Shaping a nanobody against a ubiquitin-like protein

A lone histidine sits on a strand of the site considered here, among strands and helices that mix aliphatic side chains with arginines. The target is a ubiquitin-like domain-containing protein from Micrococcales, and the sequence may represent just one domain of it.

Target sequence: MPDRHIDISLEFNGQQLDLRVPTAVTLLRLSELIGTVLAQRGIRMPPRWRLRLKDKALALGDYDVIDDFPVGDGDVFQVVSAAD

The binder is a nanobody of 123 residues, with this starting sequence: EVQLVESGGRLVRTGGSLRLSCAASGFTLRNYVVGWFRQAPGKEREVVAAILYKVDMETHASFVKGRFTISRDNAKNTVYLQMNSLKPEDTAVYYCAAQEVNDDGSGVPEEYWGQGTQVTVSS

Here is the predicted structure of the unmutated complex.
């Protein structure tokens, strides 16, 4: 199968950023990639943060591969602070 | 010698299309996030689109709303910005910048900028 990308939005601090992201990655890897792109915009993430799907009854763990789940174009991920 | 060189900026009519190029020399873009930025006179510089070169992860500003597409050509060490449905408000100097990926969260990542290319969209 060719590498698949989806068009999503990232919600952070009341703002949205449109992203085209690969789906053959874990949620943790996706978080790392997003953090890299946000750094170019001068956005510093909280020390501990994670991604959470908005308005879906679908909870992904760090090692879940996005491609294995019904996550697609138009979905919104929120940046949330992880509890210590 | 490290350089980013933009090209392709010119005068186009409203509704027209234009492709900007950003060619890197002296280093490979593989470990960089490459972005297109624009600045109109009297306004702050704003990001238009960015690509994490290695994995082809792209972001676009909401104000371009599918009109602009960032892309890469691995063989040419080059990033492009395809600009369609151009509007007068897209008139600006467009800059290409490459920022080194630094995942440890410390220090200031190495950053390179081109000199800019003028895009003018007429009525």
């Amino acid at each position: 199968m060719p590498d698949r990308h989806i068009d999503i939005s990232l919600e952070f601090n009341g703002q949205q950023l449109d992203l085209r992201v690969p789906t053959a990655v874990t949620l943790l890897r996706l978080s790392e990639l997003i953090g890299t792109v946000l750094a170019q915009r001068g956005i510093r993430m909280p020390p501990r943060w994670r991604l959470r799907l908005k308005d879906k009854a679908l909870a992904l763990g760090d090692y879940d591969v996005i491609d294995d789940f019904p996550v697609g174009d138009g979905d919104v991920f929120q940046v949330v602070s992880a509890a210590d | 010698e490290v350089q980013l060189v933009e090209s392709g900026g010119r005068l186009v009519r409203t509704g027209g299309s234009l492709r900007l190029s950003c060619a890197a020399s002296g280093f490979t873009l593989r470990n960089y996030v490459v972005g297109w930025f624009r600045q109109a006179p009297g306004k702050e510089r704003e990001v238009v689109a960015a690509i994490l070169y290695k994995v082809d992860m792209e972001t676009h500003a909401s104000f371009v709303k599918g009109r602009f597409t960032i892309s890469r050509d691995n063989a040419k060490n080059t990033v492009y910005l395809q600009m369609n449905s151009l509007k007068p408000e897209d008139t600006a100097v467009y800059y290409c910048a490459a920022q080194e990926v630094n995942d440890d969260g410390s220090g200031v990542p190495e950053e390179y900028w081109g000199q800019g290319t003028q895009v003018t969209v007429s009525s």

All structures and binding changes here are computed, not measured, and reflect how a structure prediction model rates each variant's interface. Residues are numbered sequentially along each chain, not by an antibody scheme. Each mutant is compared with the parent, meaning the best design so far.

What happens when the nanobody takes E58T in CDR2 and G107P in CDR3? The pair is predicted to improve binding and is carried forward. The starting design cannot be placed reliably on the target, whereas the mutant's Thr58 forms a backbone-to-backbone hydrogen bond with Arg20, on a target strand. The binder's Pro107 makes no consistent contact, though proline may stiffen the loop. Neither substitution can be credited alone.

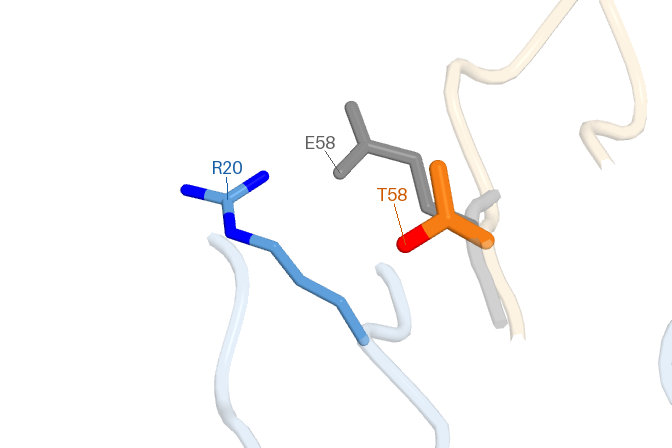
E58T is shown with the old side chain in gray, the new one in orange and target Arg20 in blue. The close-ups each come from a single predicted structure, whose polar contacts are dashed; the discussion ignores those that don't recur across predictions.

How does M57Q in CDR2 fare? It ranks far lower. The parent's Met57 lies against a hydrophobic patch formed by target Val21, Pro22, Leu33, Ile34 and Val37, and with glutamine there is no dependable binding arrangement. Glutamine is similar in length, so the likely trouble is its polar amide, which finds no hydrogen-bonding partner among those side chains.

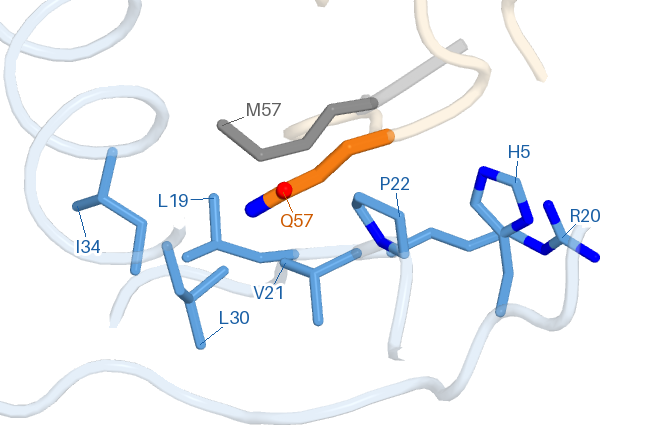
M57Q is laid onto the parent's pose, among target residues including Val21, Pro22 and Ile34.

What do D56G and T58I, both in CDR2, do together? They are predicted to impair binding. The binder's position 56 keeps its backbone hydrogen bond to target His5, and position 58 keeps its bond to target Arg20, against which the isoleucine now also rests. No contact is lost at either position, so the contacts do not explain the decline.

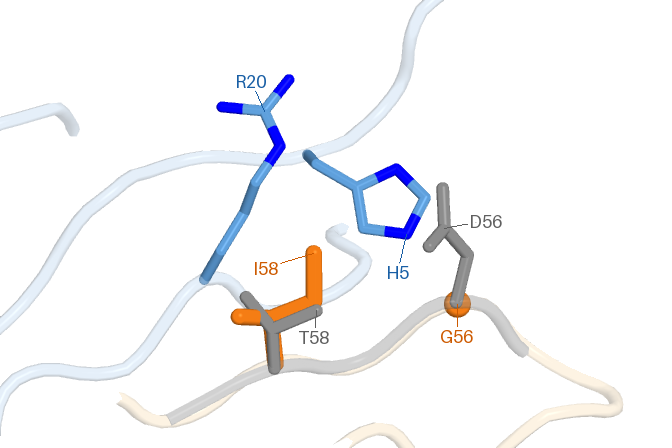
T58I and D56G appear with target His5 and Arg20.

Where do the CDR2 substitutions L52I and T59K leave the design? It comes out far behind in the prediction. The parent's Leu52 meets target Leu33 and Thr36. Its Thr59 lies against target Leu19 and Val37 and hydrogen-bonds to the target's Asp18 backbone and Arg41. The mutant has no settled placement. Lysine may be repelled by that arginine, or isoleucine's branching may fit the helix poorly, but the two effects cannot be separated.

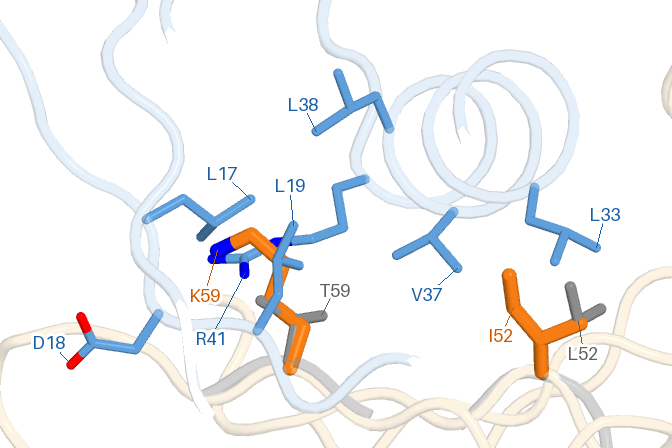
T59K and L52I are laid onto the parent's pose, near target residues including Asp18, Leu19, Leu33 and Arg41.

What follows from T59H in CDR2 with G105N in CDR3? Predicted binding is about unchanged, and the parent stays. Like threonine, the binder's His59 bonds to target Asp18 and Arg41, and it rests against target Leu17, Leu19 and Arg41. The binder's Asn105 bonds to target Thr36, as the glycine backbone did, and also touches target Glu32. Elsewhere, binder Leu52 gains contact with target Val37, while binder His60 loses its backbone bond with target Asp18. These gains and losses may cancel.

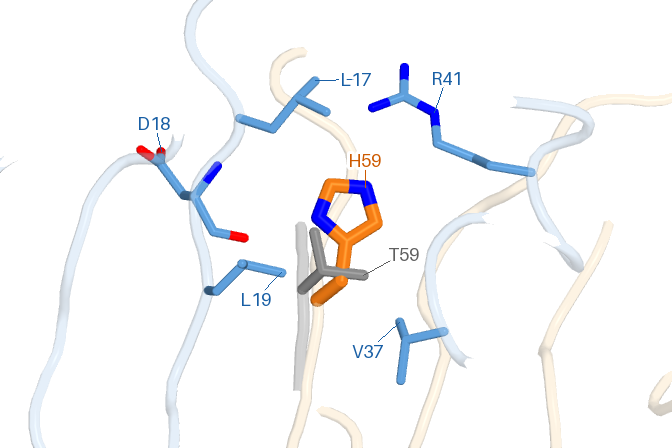
T59H is shown with target Leu17, Asp18, Leu19, Val37 and Arg41.

How does the nanobody respond to V33H in CDR1 and G105S in CDR3? It is expected to be a much weaker binder. The parent's Val33 lies against target Gln40 and bonds to it through the backbone, while its Gly105 backbone bonds to target Thr36. The mutant cannot be docked with confidence. Both positions face a helical part of the target, and either substitution could be responsible.

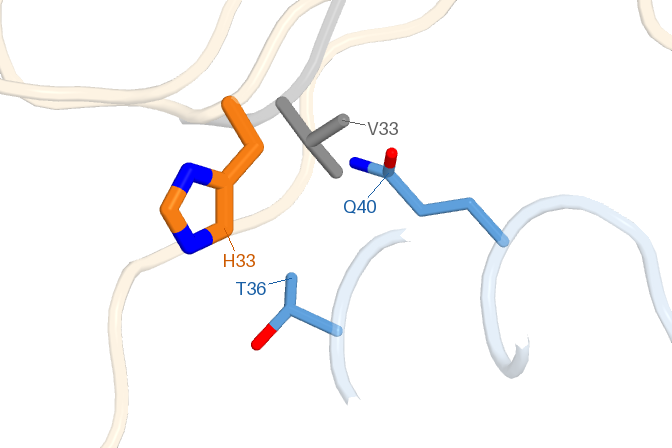
V33H is shown beside target Thr36 and Gln40.

What does V33H do alone? It is predicted to diminish binding sharply. The valine's contacts with target Gln40 again give way to an uncertain placement, so this substitution is enough to do the damage without G105S. A larger, more polar ring probably fits badly where compact valine meets the helix.

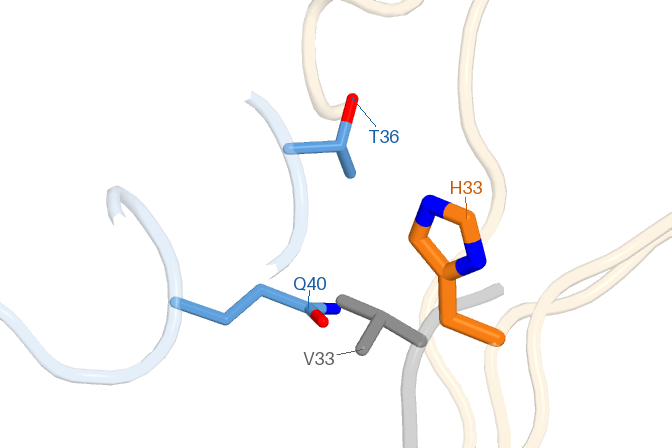
The single substitution V33H appears with target Thr36 and Gln40.

What is the effect of M57L in CDR2? It is predicted to boost binding greatly, and this mutant becomes the parent. The binder's Leu57 keeps methionine's contacts with target Val21, Pro22, Leu33 and Val37, though it does not reach Ile34. Binder Thr59 now also leans on target Arg41, and binder His60 loses its backbone bond with target Asp18. The contacts alone do not account for so large a gain. Leucine may suit the patch because it is hydrophobic, unlike glutamine, and has less flexibility to give up than methionine.

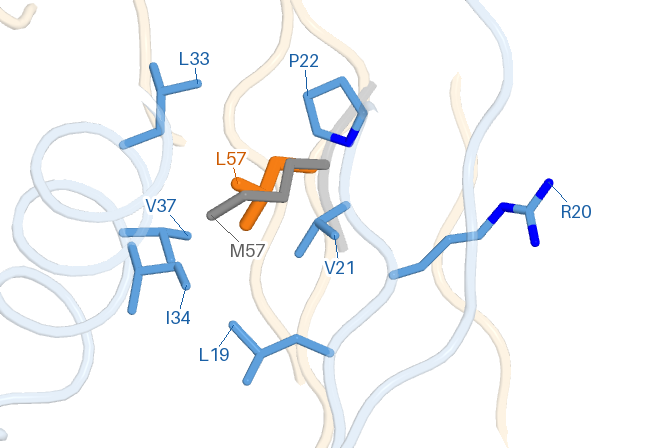
M57L is shown among target residues including Val21, Pro22, Leu33, Ile34 and Val37.

How does L52F in CDR2 compare with this parent? It ranks far lower. The binder's Leu52 sits against target Leu33 and Thr36, and phenylalanine leaves the complex without a reliable arrangement. Both side chains are hydrophobic, which suggests that the rigid ring is the wrong size or shape for the space beside the helix.

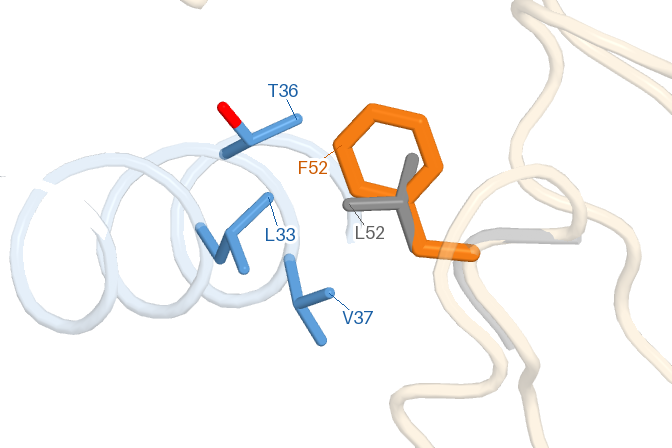
L52F appears beside target Leu33, Thr36 and Val37.

What comes of pairing D56W with T59F in CDR2? A much weaker binder is expected. The parent's Asp56 bonds through its backbone to target His5, and its Thr59 combines hydrogen bonds to target Asp18 and Arg41 with packing against Leu19, Val37 and Arg41. No convincing complex emerges for the mutant. Two large rings may crowd the interface, and phenylalanine lacks threonine's hydroxyl, but neither substitution is isolated here.

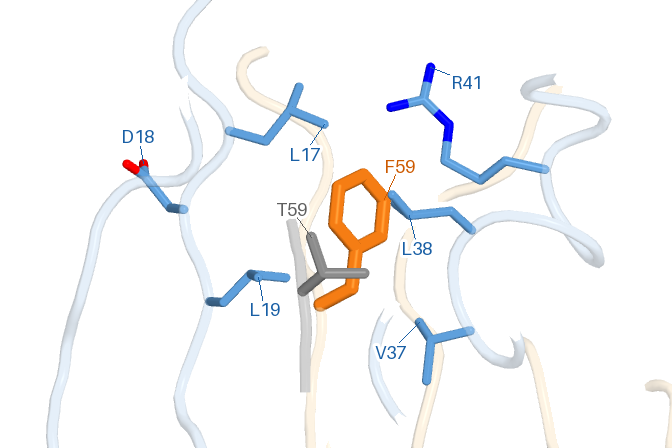
T59F is shown among target residues including Asp18, Leu19, Val37 and Arg41.

Where does T58W in CDR2 rank? It comes out far behind in the prediction. The backbone bond with target Arg20 survives, and the tryptophan adds packing against that arginine, so the contacts leave the loss unexplained. Touching more of the target need not make a better design.

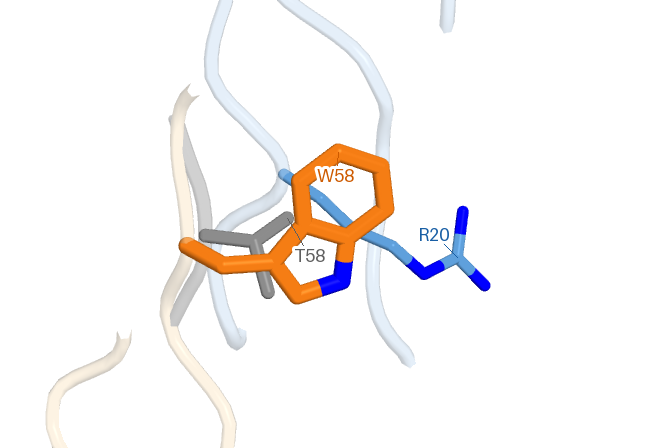
T58W is shown next to target Arg20.

What do V108G and P109T in CDR3 bring? Together they are predicted to improve binding, and both are carried forward. Neither position has a lasting contact with the target before or after, so any effect is presumably indirect. Glycine in place of valine and threonine in place of proline both free the backbone, which might let the loop settle more favorably.

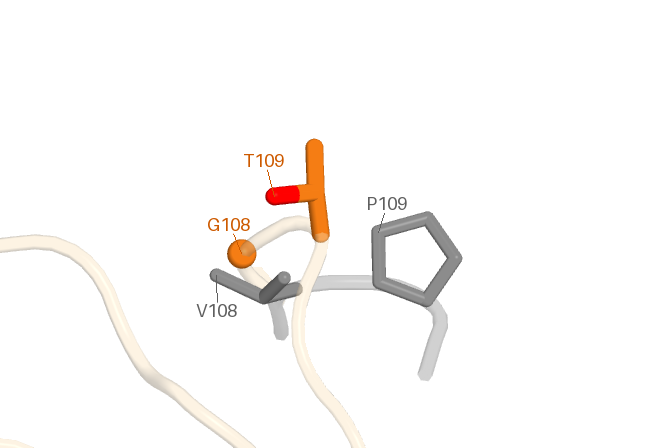
V108G and P109T are shown with no target residue near enough to draw.

How does D56G fare by itself? It ranks lower than the parent. The backbone bond from binder Asp56 to target His5 disappears, and glycine only grazes target His5 and Arg20. Binder Leu57 gains contact with target Ile34, while binder Leu52 loses target Val37. Since glycine keeps the His5 bond in the earlier double mutant, aspartate may matter more for steadying CDR2 than for that one bond.

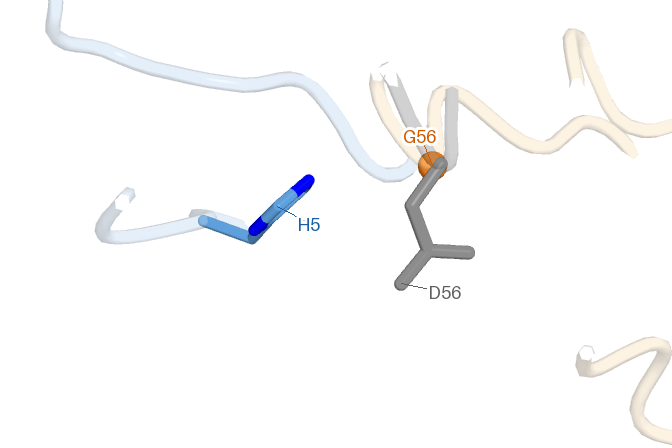
D56G appears beside target His5.

What does E110Y in CDR3 change? It is predicted to impair binding. Neither glutamate nor tyrosine holds a consistent contact with the target, so the interface offers no direct explanation.

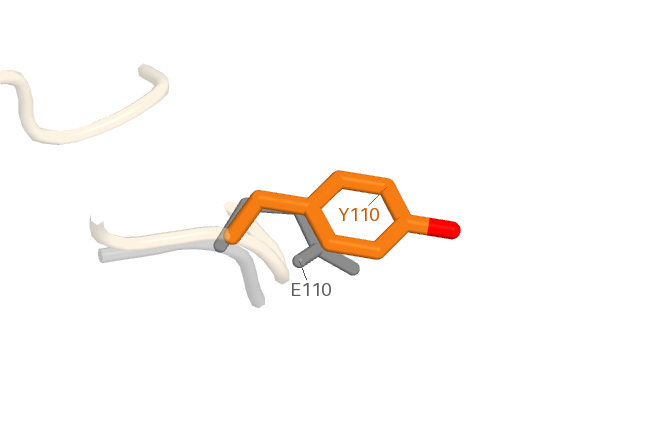
E110Y is shown with no target residue close enough to include.

What happens with T58I alone? The mutant is expected to be a weaker binder. Like tryptophan, isoleucine preserves the backbone bond with target Arg20 and adds packing against it. Both fall behind threonine in the prediction, tryptophan by more, suggesting that a small polar side chain suits this spot beside a charged residue better than a hydrophobic one.

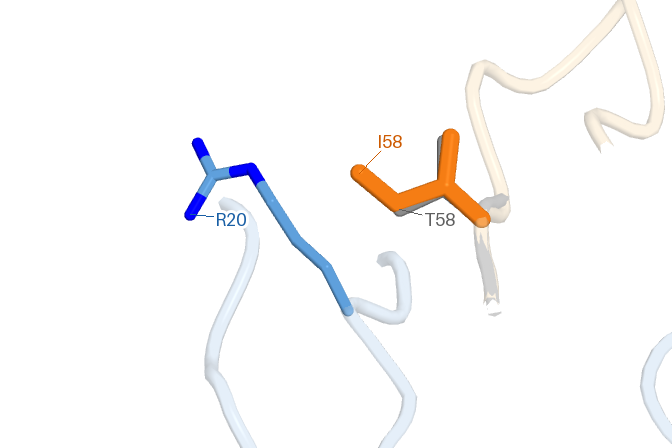
T58I is shown next to target Arg20.

How do L57W in CDR2 and G105L in CDR3 work out? They are predicted to diminish binding greatly. The parent's Leu57 rests on target Val21, Pro22, Leu33 and Val37, and its Gly105 just brushes target Thr36. The mutant has no trustworthy placement. Tryptophan may overfill the hydrophobic patch, although leucine in place of glycine could also disturb CDR3.

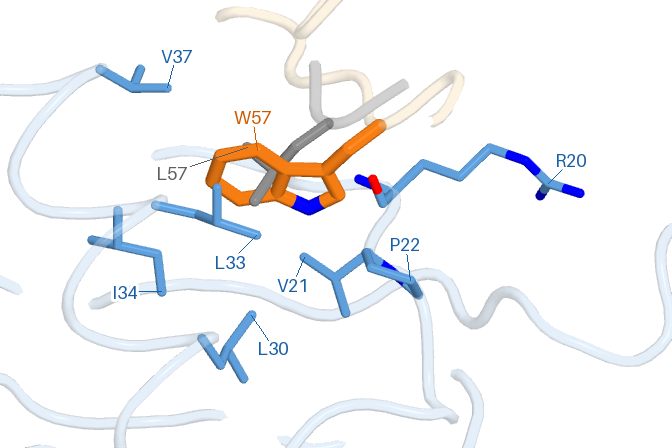
L57W is shown among target residues including Val21, Pro22, Leu33 and Val37.

The best design overall carries E58T, M57L, G107P, V108G and P109T. It ranks far higher than the start, and its interface is predicted with confidence.

Final sequence: EVQLVESGGRLVRTGGSLRLSCAASGFTLRNYVVGWFRQAPGKEREVVAAILYKVDLTTHASFVKGRFTISRDNAKNTVYLQMNSLKPEDTAVYYCAAQEVNDDGSPGTEEYWGQGTQVTVSS

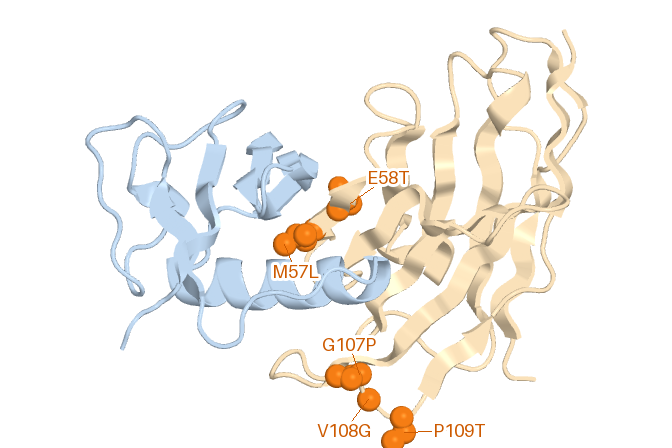
The whole final complex has the target in pale blue, the binder in pale orange and the side chains that differ from the start as orange spheres.

The predictions favor a binder whose CDR2 spans the target's strand and helix surfaces. At binder position 57 they favor leucine, a medium-sized aliphatic side chain, on target Val21, Pro22, Leu33 and Val37, with another leucine at 52 against target Leu33, Thr36 and Val37. Hydrogen bonds border this core: the backbones of binder Val55 and Asp56 reach target His5, binder Thr58 pairs with the backbone of target Arg20, and binder Thr59 engages target Asp18 and Arg41. Small, polar threonine is preferred at 58, while 59 appears to suit a hydrogen-bonding side chain, with histidine tolerated alongside G105N.

Outside CDR2, the binder's compact Val33 meets target Thr36, Val37 and Gln40, and its framework residues Val47 and His60 contact target Arg41. CDR3 positions away from the target can also shift predicted binding in either direction. The predictions disfavor a polar amide at binder position 57, rings at 33 and 52, larger hydrophobic side chains at 58, glycine at 56 and tyrosine at 110. Tryptophan at 57 and lysine or phenylalanine at 59 are also suspect, though each is seen only alongside another substitution.